# A minibinder for an Actinoplanes RICIN domain-containing protein

The starting design is a 63-residue, three-helix minibinder that lays its N-terminal loop along a strand of its target, a RICIN domain-containing protein from Actinoplanes. Helices 1 and 3 cover the largely hydrophobic surface nearby.

Target sequence: MLRRALVSLLAVLVFLPTAQAQAAPAVIAAPAVLAAPAAPAALGEVVVPAVAGPVDLVGLDFQVINAGSKWCLTSELTELPCARSDPYKWRFRPVDVTGQVELLSVKTGRCLGMPGGTRQAGARAGLEPCGAVQSRRWQLRDSVGETAKVVNSLTGQCLQIASGVAVQDSCAGTGGARRWTVRVLSMPIPGLM

Starting design: MKDFNLTEEQVMDILNLIYFLNNGKYDEFLSKTEKIKEKYSDEAEFYESAAAYFMEQYKKLRQ

A model of the two together, with the target as the first chain:
Amino acid sequence: MLRRALVSLLAVLVFLPTAQAQAAPAVIAAPAVLAAPAAPAALGEVVVPAVAGPVDLVGLDFQVINAGSKWCLTSELTELPCARSDPYKWRFRPVDVTGQVELLSVKTGRCLGMPGGTRQAGARAGLEPCGAVQSRRWQLRDSVGETAKVVNSLTGQCLQIASGVAVQDSCAGTGGARRWTVRVLSMPIPGLM
Amino acid sequence: MKDFNLTEEQVMDILNLIYFLNNGKYDEFLSKTEKIKEKYSDEAEFYESAAAYFMEQYKKLRQ
């Protein structure tokens, strides 16, 4: 019953990792995302460069914690007791408003995915260059409390821990090994700049 | 500094903030920030801080 490829067709793989930064253009109200000149950030309204090119990495450092073990996914694609160093940190890069994300390893700058787009249950996850590739995109699904499944956009399978390593496997069942908690690490309290 | 676990709904709300800013949808970013602060009023300071942090990151990326 859980063999559905939940979002296989609609996951449009438009990624702009190499889109050049565009200079801020003259601000006008009508075209594209250009808005009236924004107030400086110090006034609570953000000065918006009307034409910011594709902005690649705005986000929070997250830990991705296995609900079964309470351990963190690491950049080695193993689980270990959580720590605050870069191997334990991930950025979620949204690719649309539906919650589809790239999972970027802070340590390596690479994205979690299924190598070669493998659909094999039990196959080990890998880190690959980020980009518009369905096997490197994931969605949170089926939440219960502070846990959810992390579902591969290409294969419809769930990120799991098996024998201490990250794999994809069936989303079926109730085991904690296929469920994850996302913990945000603290960030500096913003001051007025 | 505060760490905390997020529900799927909170993750989605944060991701939409990031998405709006990354796509130059600044009015939507600001409006969503205020809605999130109302929705999670017990944690409004966190979401205000996150929004400000996202703008700081955005400015640095444009330098």

Every structure and binding outcome here is computed rather than measured. Each mutant is made from, and compared with, the best design so far, called the reference.

## Helix 3 and the N-terminal loop

Problem: If the binder carries p.Ser49Gln in helix 3, does its predicted binding get stronger?

Solution: Yes, much stronger, and this mutant becomes the reference. Serine only grazes target Met187, Ile189 and Pro190, whereas the longer glutamine rests against Met187. The pose shifts, bringing binder Tyr53 onto target Pro188 and binder Leu61 onto target Asp56. The gain may owe as much to this repositioning as to glutamine itself.

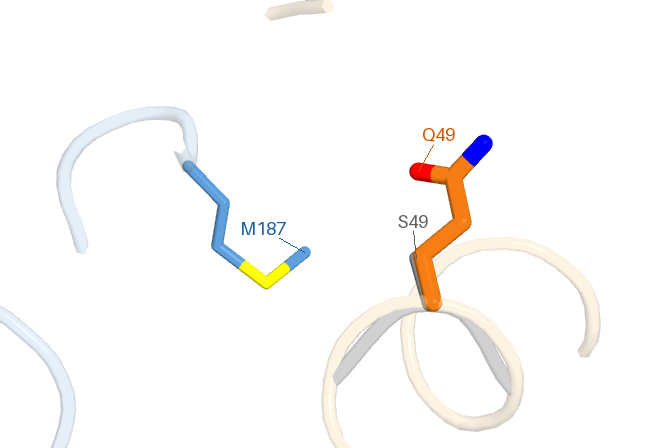
The p.Ser49Gln site, with the old binder laid onto the new pose, shows the old side chain in gray, the new in orange and target Met187 in blue. Each close-up shows one of several predicted models, with close polar atoms joined by dashes; the discussion ignores those that don't recur across predictions.

Problem: Is the loop mutant p.Phe4Leu predicted to be a stronger or weaker binder than the reference?

Solution: Weaker. Leucine keeps the backbone hydrogen bond to target Val184 but loses the ring's packing against it. Binder Leu6, Val11 and Ile14 also lose contact with target Phe62, Phe92 and Leu60, respectively, suggesting that the larger ring helps seat neighboring residues.

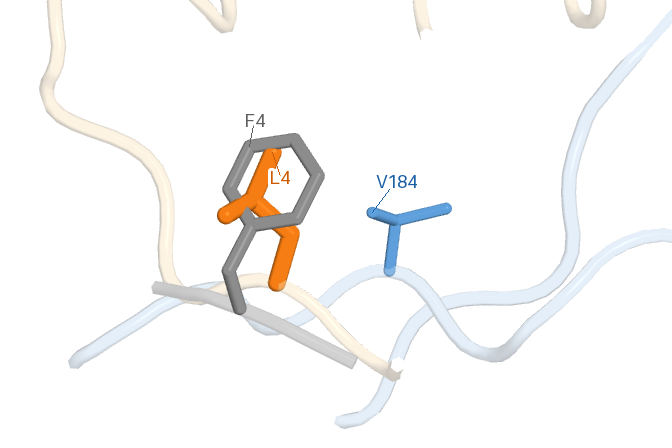
The p.Phe4Leu site beside target Val184, with the old binder laid onto the new pose.

Problem: With p.Asn16His in helix 1 and p.Phe46Met and p.Tyr58Ala in helix 3, does the modelled binder lose grip?

Solution: Yes, its predicted grip loosens greatly. Binder His16 gains packing and a hydrogen bond to the backbone at target Val97. However, binder Phe46 lies against target Val184 and Met187, while its replacement only brushes Met187, and alanine gives up tyrosine's faint contact with target Val58. The pose also shifts. Lost aromatic packing is a plausible cause, but no substitution is tested alone.

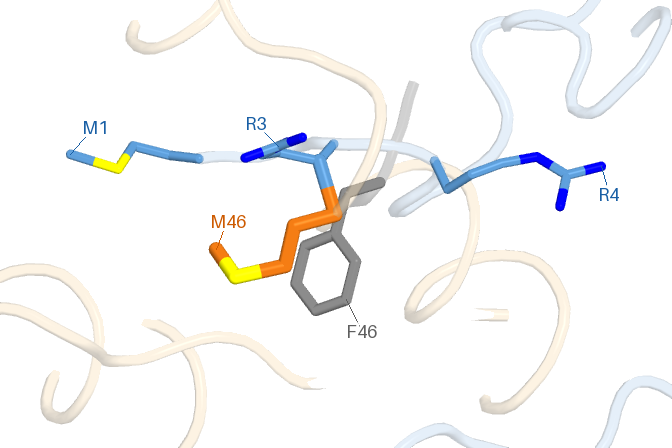
The p.Phe46Met site with target Met1, Arg3 and Arg4, the old binder laid onto the new pose.

Problem: How does the loop mutant p.Asn5Asp fare against the reference?

Solution: It is predicted to fare worse. Asparagine hydrogen-bonds to target Glu146. In a shifted pose, aspartate forms a salt bridge with target Arg183 but puts a negative charge near Glu146. That repulsion may outweigh the new attraction.

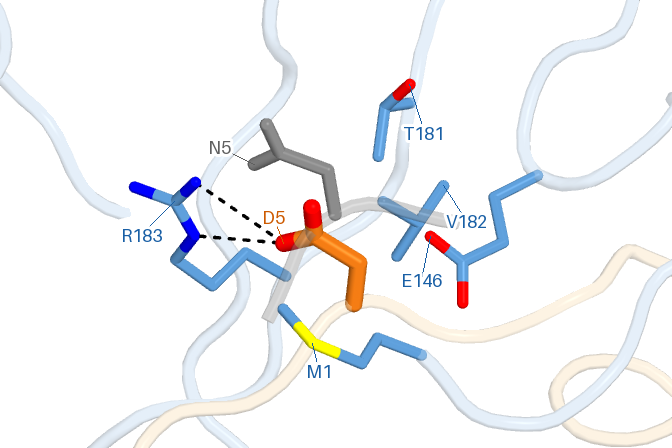
The p.Asn5Asp site with target Glu146, Thr181 and Arg183.

Problem: How does p.Tyr53Lys in helix 3 stack up against the reference on predicted binding?

Solution: Roughly level, so the reference stays. Lysine retains tyrosine's contacts with target Leu60 and Met187, though not Pro188. Its long hydrocarbon stem probably replaces much of the ring's surface.

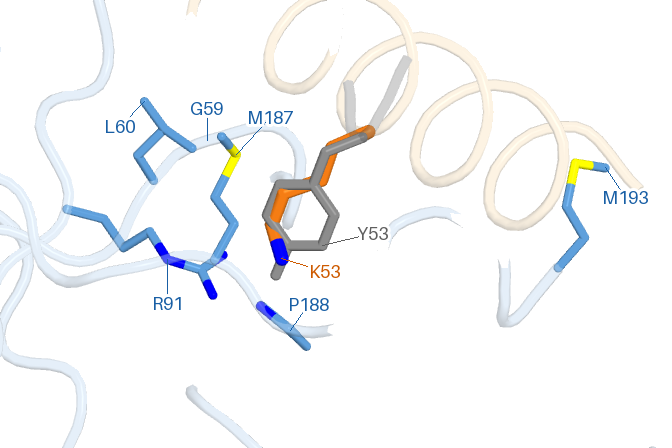
The p.Tyr53Lys site with target Leu60, Met187 and Pro188.

Problem: What does p.Ala44Pro in helix 3 do to binding?

Solution: It enhances predicted binding and is carried forward. Neither residue makes lasting contact with the target. Elsewhere, binder Phe20 gains packing on target Val97, while binder Leu21 meets target Val58 and binder Asn22 hydrogen-bonds to its backbone. Some contacts disappear, including the hydrogen bond from binder Asn5 to target Glu146. Proline restricts the backbone and may act indirectly, adjusting how the helices sit.

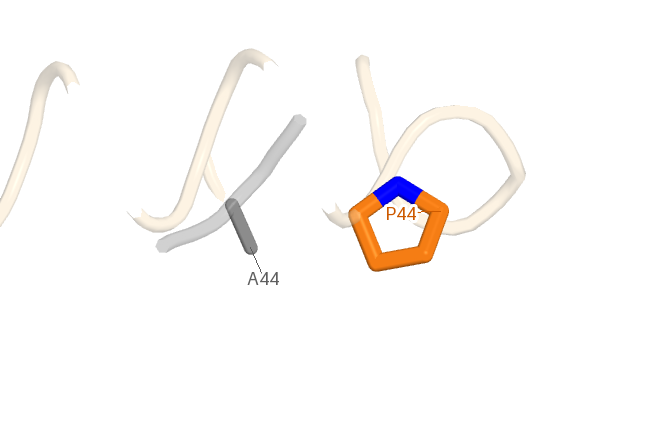
The p.Ala44Pro site, with no target residue near enough to draw.

## Along the target's strands and flanking loops

Problem: If the binder carries p.Glu8Gly in helix 1, does its predicted binding get stronger?

Solution: No, it stays about the same, and the reference is unchanged. Glutamate lies against target Leu140 and hydrogen-bonds to target Ser143. Glycine, in a shifted pose, only skims target Ser143 and Gly145. Those hydrogen bonds apparently add little, perhaps because water competes for them.

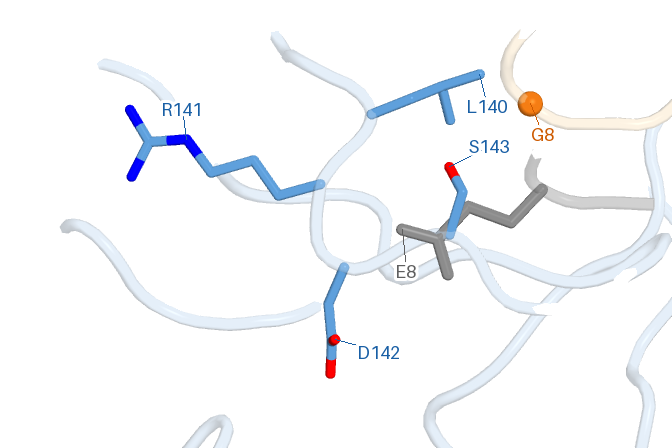
The p.Glu8Gly site with target Leu140 through Ser143.

Problem: Is the helix 3 mutant p.Gln57Val predicted to bind more strongly or more weakly than the reference?

Solution: Far more weakly. Glutamine rests on target Val58, but the mutant cannot be placed reliably, so its contacts cannot explain the result. Valine's branching near the backbone suits helices poorly, which may contribute.

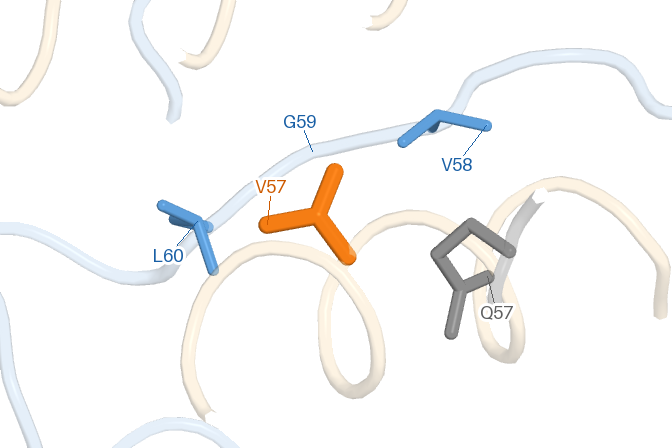
The p.Gln57Val mutant laid onto the earlier design's pose, beside target Val58, Gly59 and Leu60.

Problem: With p.Leu6Asn in the loop, does the modelled binder lose grip?

Solution: Yes, its predicted grip loosens sharply. Asparagine preserves the backbone pairing with target Val182 and the contact with target Val184, even adding a hydrogen bond to the latter's backbone. The likely cost is burying a polar amide on a hydrophobic surface that suits leucine.

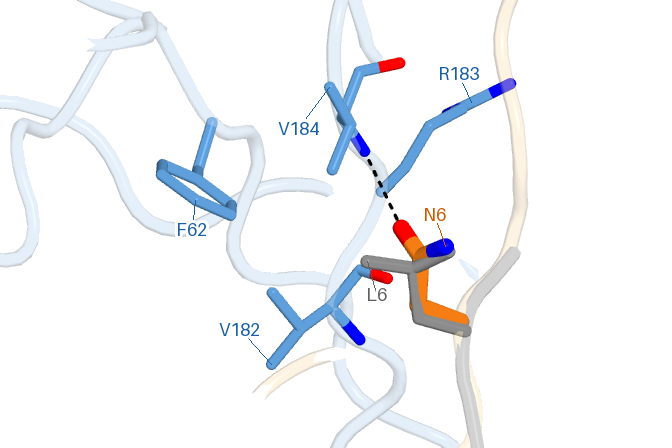
The p.Leu6Asn site with target Phe62, Val182 and Val184.

Problem: Briefly, how does the combination of p.Glu8Gly, p.Ile36Leu and p.Gln49Ser fare against the reference?

Solution: It is predicted to fare better, and all three substitutions enter the reference. Glycine again gives up the hydrogen bonds to target Ser143. Binder position 36, in helix 2, has no stable target contact before or after. The restored serine trades packing on target Met187 for a hydrogen bond to the backbone of target Pro188. Binder Thr7, Ile14 and Leu15 gain contacts with target Gly145, Phe62 and Gly99, respectively. No single substitution earns the credit, but glutamine is evidently dispensable in this setting.

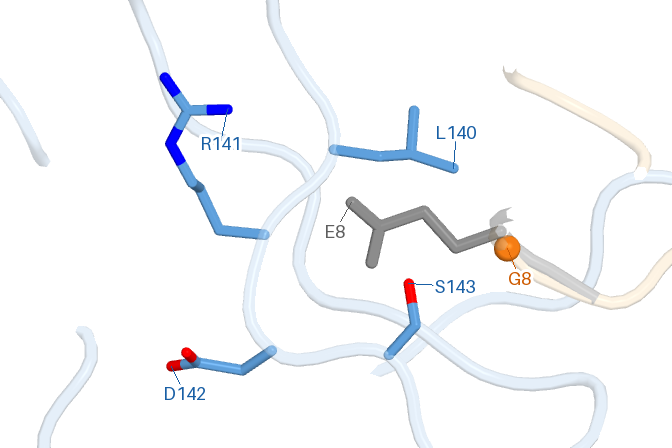
The p.Glu8Gly site in the combined mutant, with target Leu140 through Ser143.

## The helical faces and the loop beside them

Problem: How does p.Leu61Ile in helix 3 compare with the reference on predicted binding?

Solution: Roughly level, and leucine stays. Both isomers lean on target Leu57, so this hydrophobic contact seems to tolerate either branching pattern.

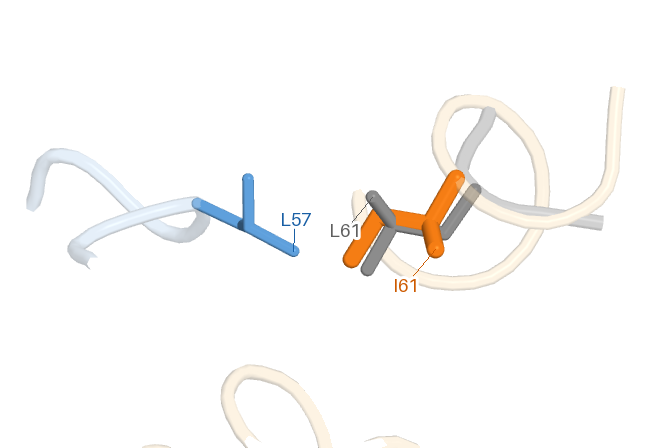
The p.Leu61Ile site beside target Leu57.

Problem: What do p.Leu6Lys, p.Asn22Gly and p.Glu48Met together do to binding?

Solution: They severely impair predicted binding, and the pose shifts. Lysine keeps the loop's backbone bond to target Val182 but loses packing on target Val184. In helix 1, glycine drops the hydrogen bond to the backbone of target Leu57. In helix 3, methionine loses glutamate's contact with target Pro190. The effects cannot be separated, although both this mutant and p.Leu6Asn fit a hydrophobic preference at binder position 6.

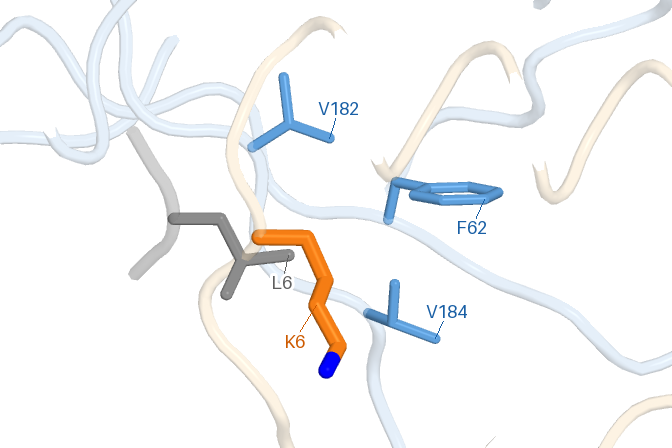
The p.Leu6Lys site with target Phe62, Val182 and Val184.

Problem: If the binder carries p.Asp3Trp, p.Asn5Arg and p.Ala52Ser, does its predicted binding get stronger?

Solution: No, it weakens greatly. Tryptophan lies against target Arg183 and Met187 but forfeits aspartate's salt bridges to target Arg84 and Arg183. The new arginine puts a positive charge near target Arg183, and serine loses alanine's contact with target Pro188. Binder Lys2 also loses its backbone pairing with target Ser186 and Met187. Poorer charge matching probably contributes, though no substitution is isolated.

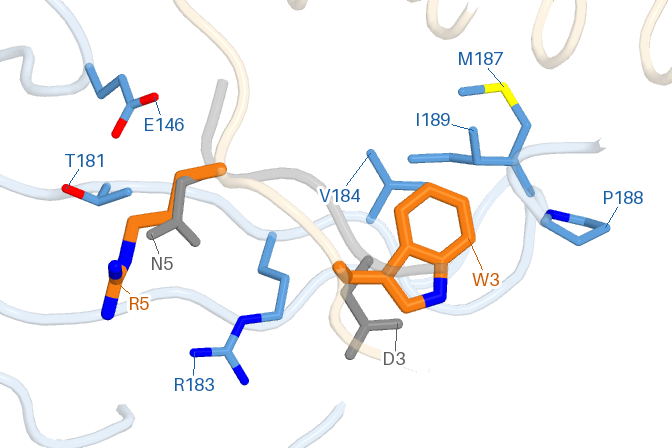
The p.Asp3Trp and p.Asn5Arg sites with target Glu146, Arg183 and Met187.

Problem: Is the mutant with p.Met12Leu, p.Ile18Met and p.Glu48Ser predicted to be a stronger or weaker binder than the reference?

Solution: Neither, it is about on par and is not kept. In helix 1, binder Met12 covers target Thr98 and Gly99, whereas leucine scarcely reaches Gly99. Binder Met18 retains isoleucine's contacts with target Val58 and Pro94 but not Phe62. Serine, like glutamate, meets target Pro190. Keeping the helix 1 face hydrophobic may cushion these losses.

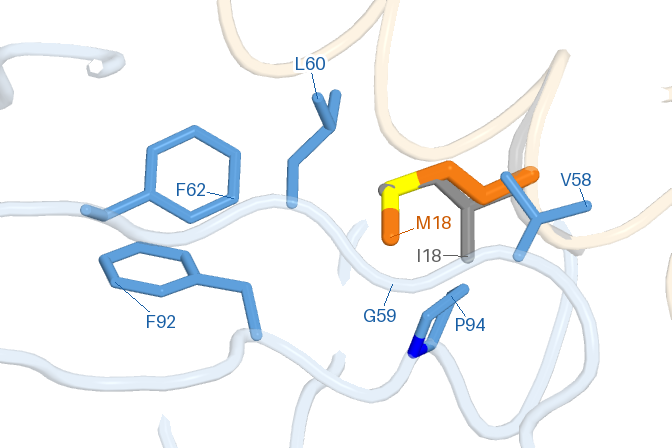
The p.Ile18Met site with target Val58, Phe62 and Pro94.

Problem: With p.Glu48Arg in helix 3, does the modelled binder lose grip?

Solution: No, its predicted grip stays about the same, and glutamate remains. Both side chains touch the uncharged target Pro190, which may explain why reversing the charge matters little.

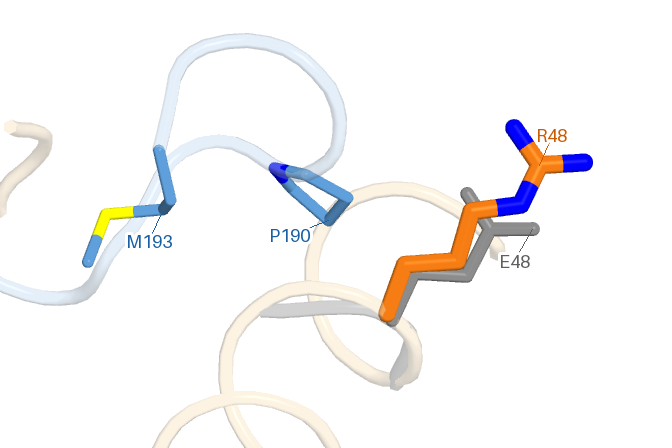
The p.Glu48Arg site with target Pro190 and Met193.

## The whole interface

The best design overall carries p.Glu8Gly, p.Ile36Leu and p.Ala44Pro, with binder position 49 back to serine. It is predicted to bind far better than the start, and its interface is modelled with confidence.

Final design: MKDFNLTGEQVMDILNLIYFLNNGKYDEFLSKTEKLKEKYSDEPEFYESAAAYFMEQYKKLRQ

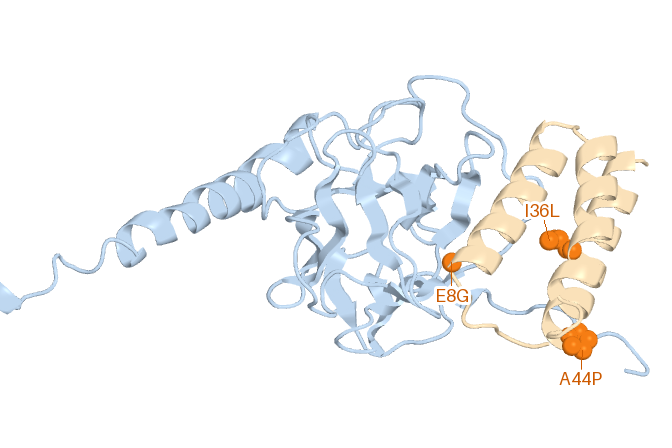
The final complex, with the target pale blue, the binder pale orange and side chains that differ from the start as orange spheres.

The predictions favor a binder loop that pairs its backbone with target Val182 and Val184. On that loop, they favor an aromatic residue at position 4, a hydrophobic one at 6 and a neutral polar one at 5, between opposite target charges. An acid at binder position 3 suits target Arg84 and Arg183, though it is never tested alone.

On helix 1, binder Val11, Ile14, Leu15, Ile18 and Tyr19 supply a hydrophobic face for the region around target Phe62, Phe92, Pro94 and Leu140. On helix 3, binder Tyr53 and Phe54 cover target Val58 and Leu60, while binder Pro44 appears to help indirectly. Binder positions 8, 48, 53 and 61 tolerate the single substitutions tried.

The predictions argue against a charge at binder position 5, a polar residue at 6, valine at 57, and removing the aromatic ring at 4 or, less certainly, at 46.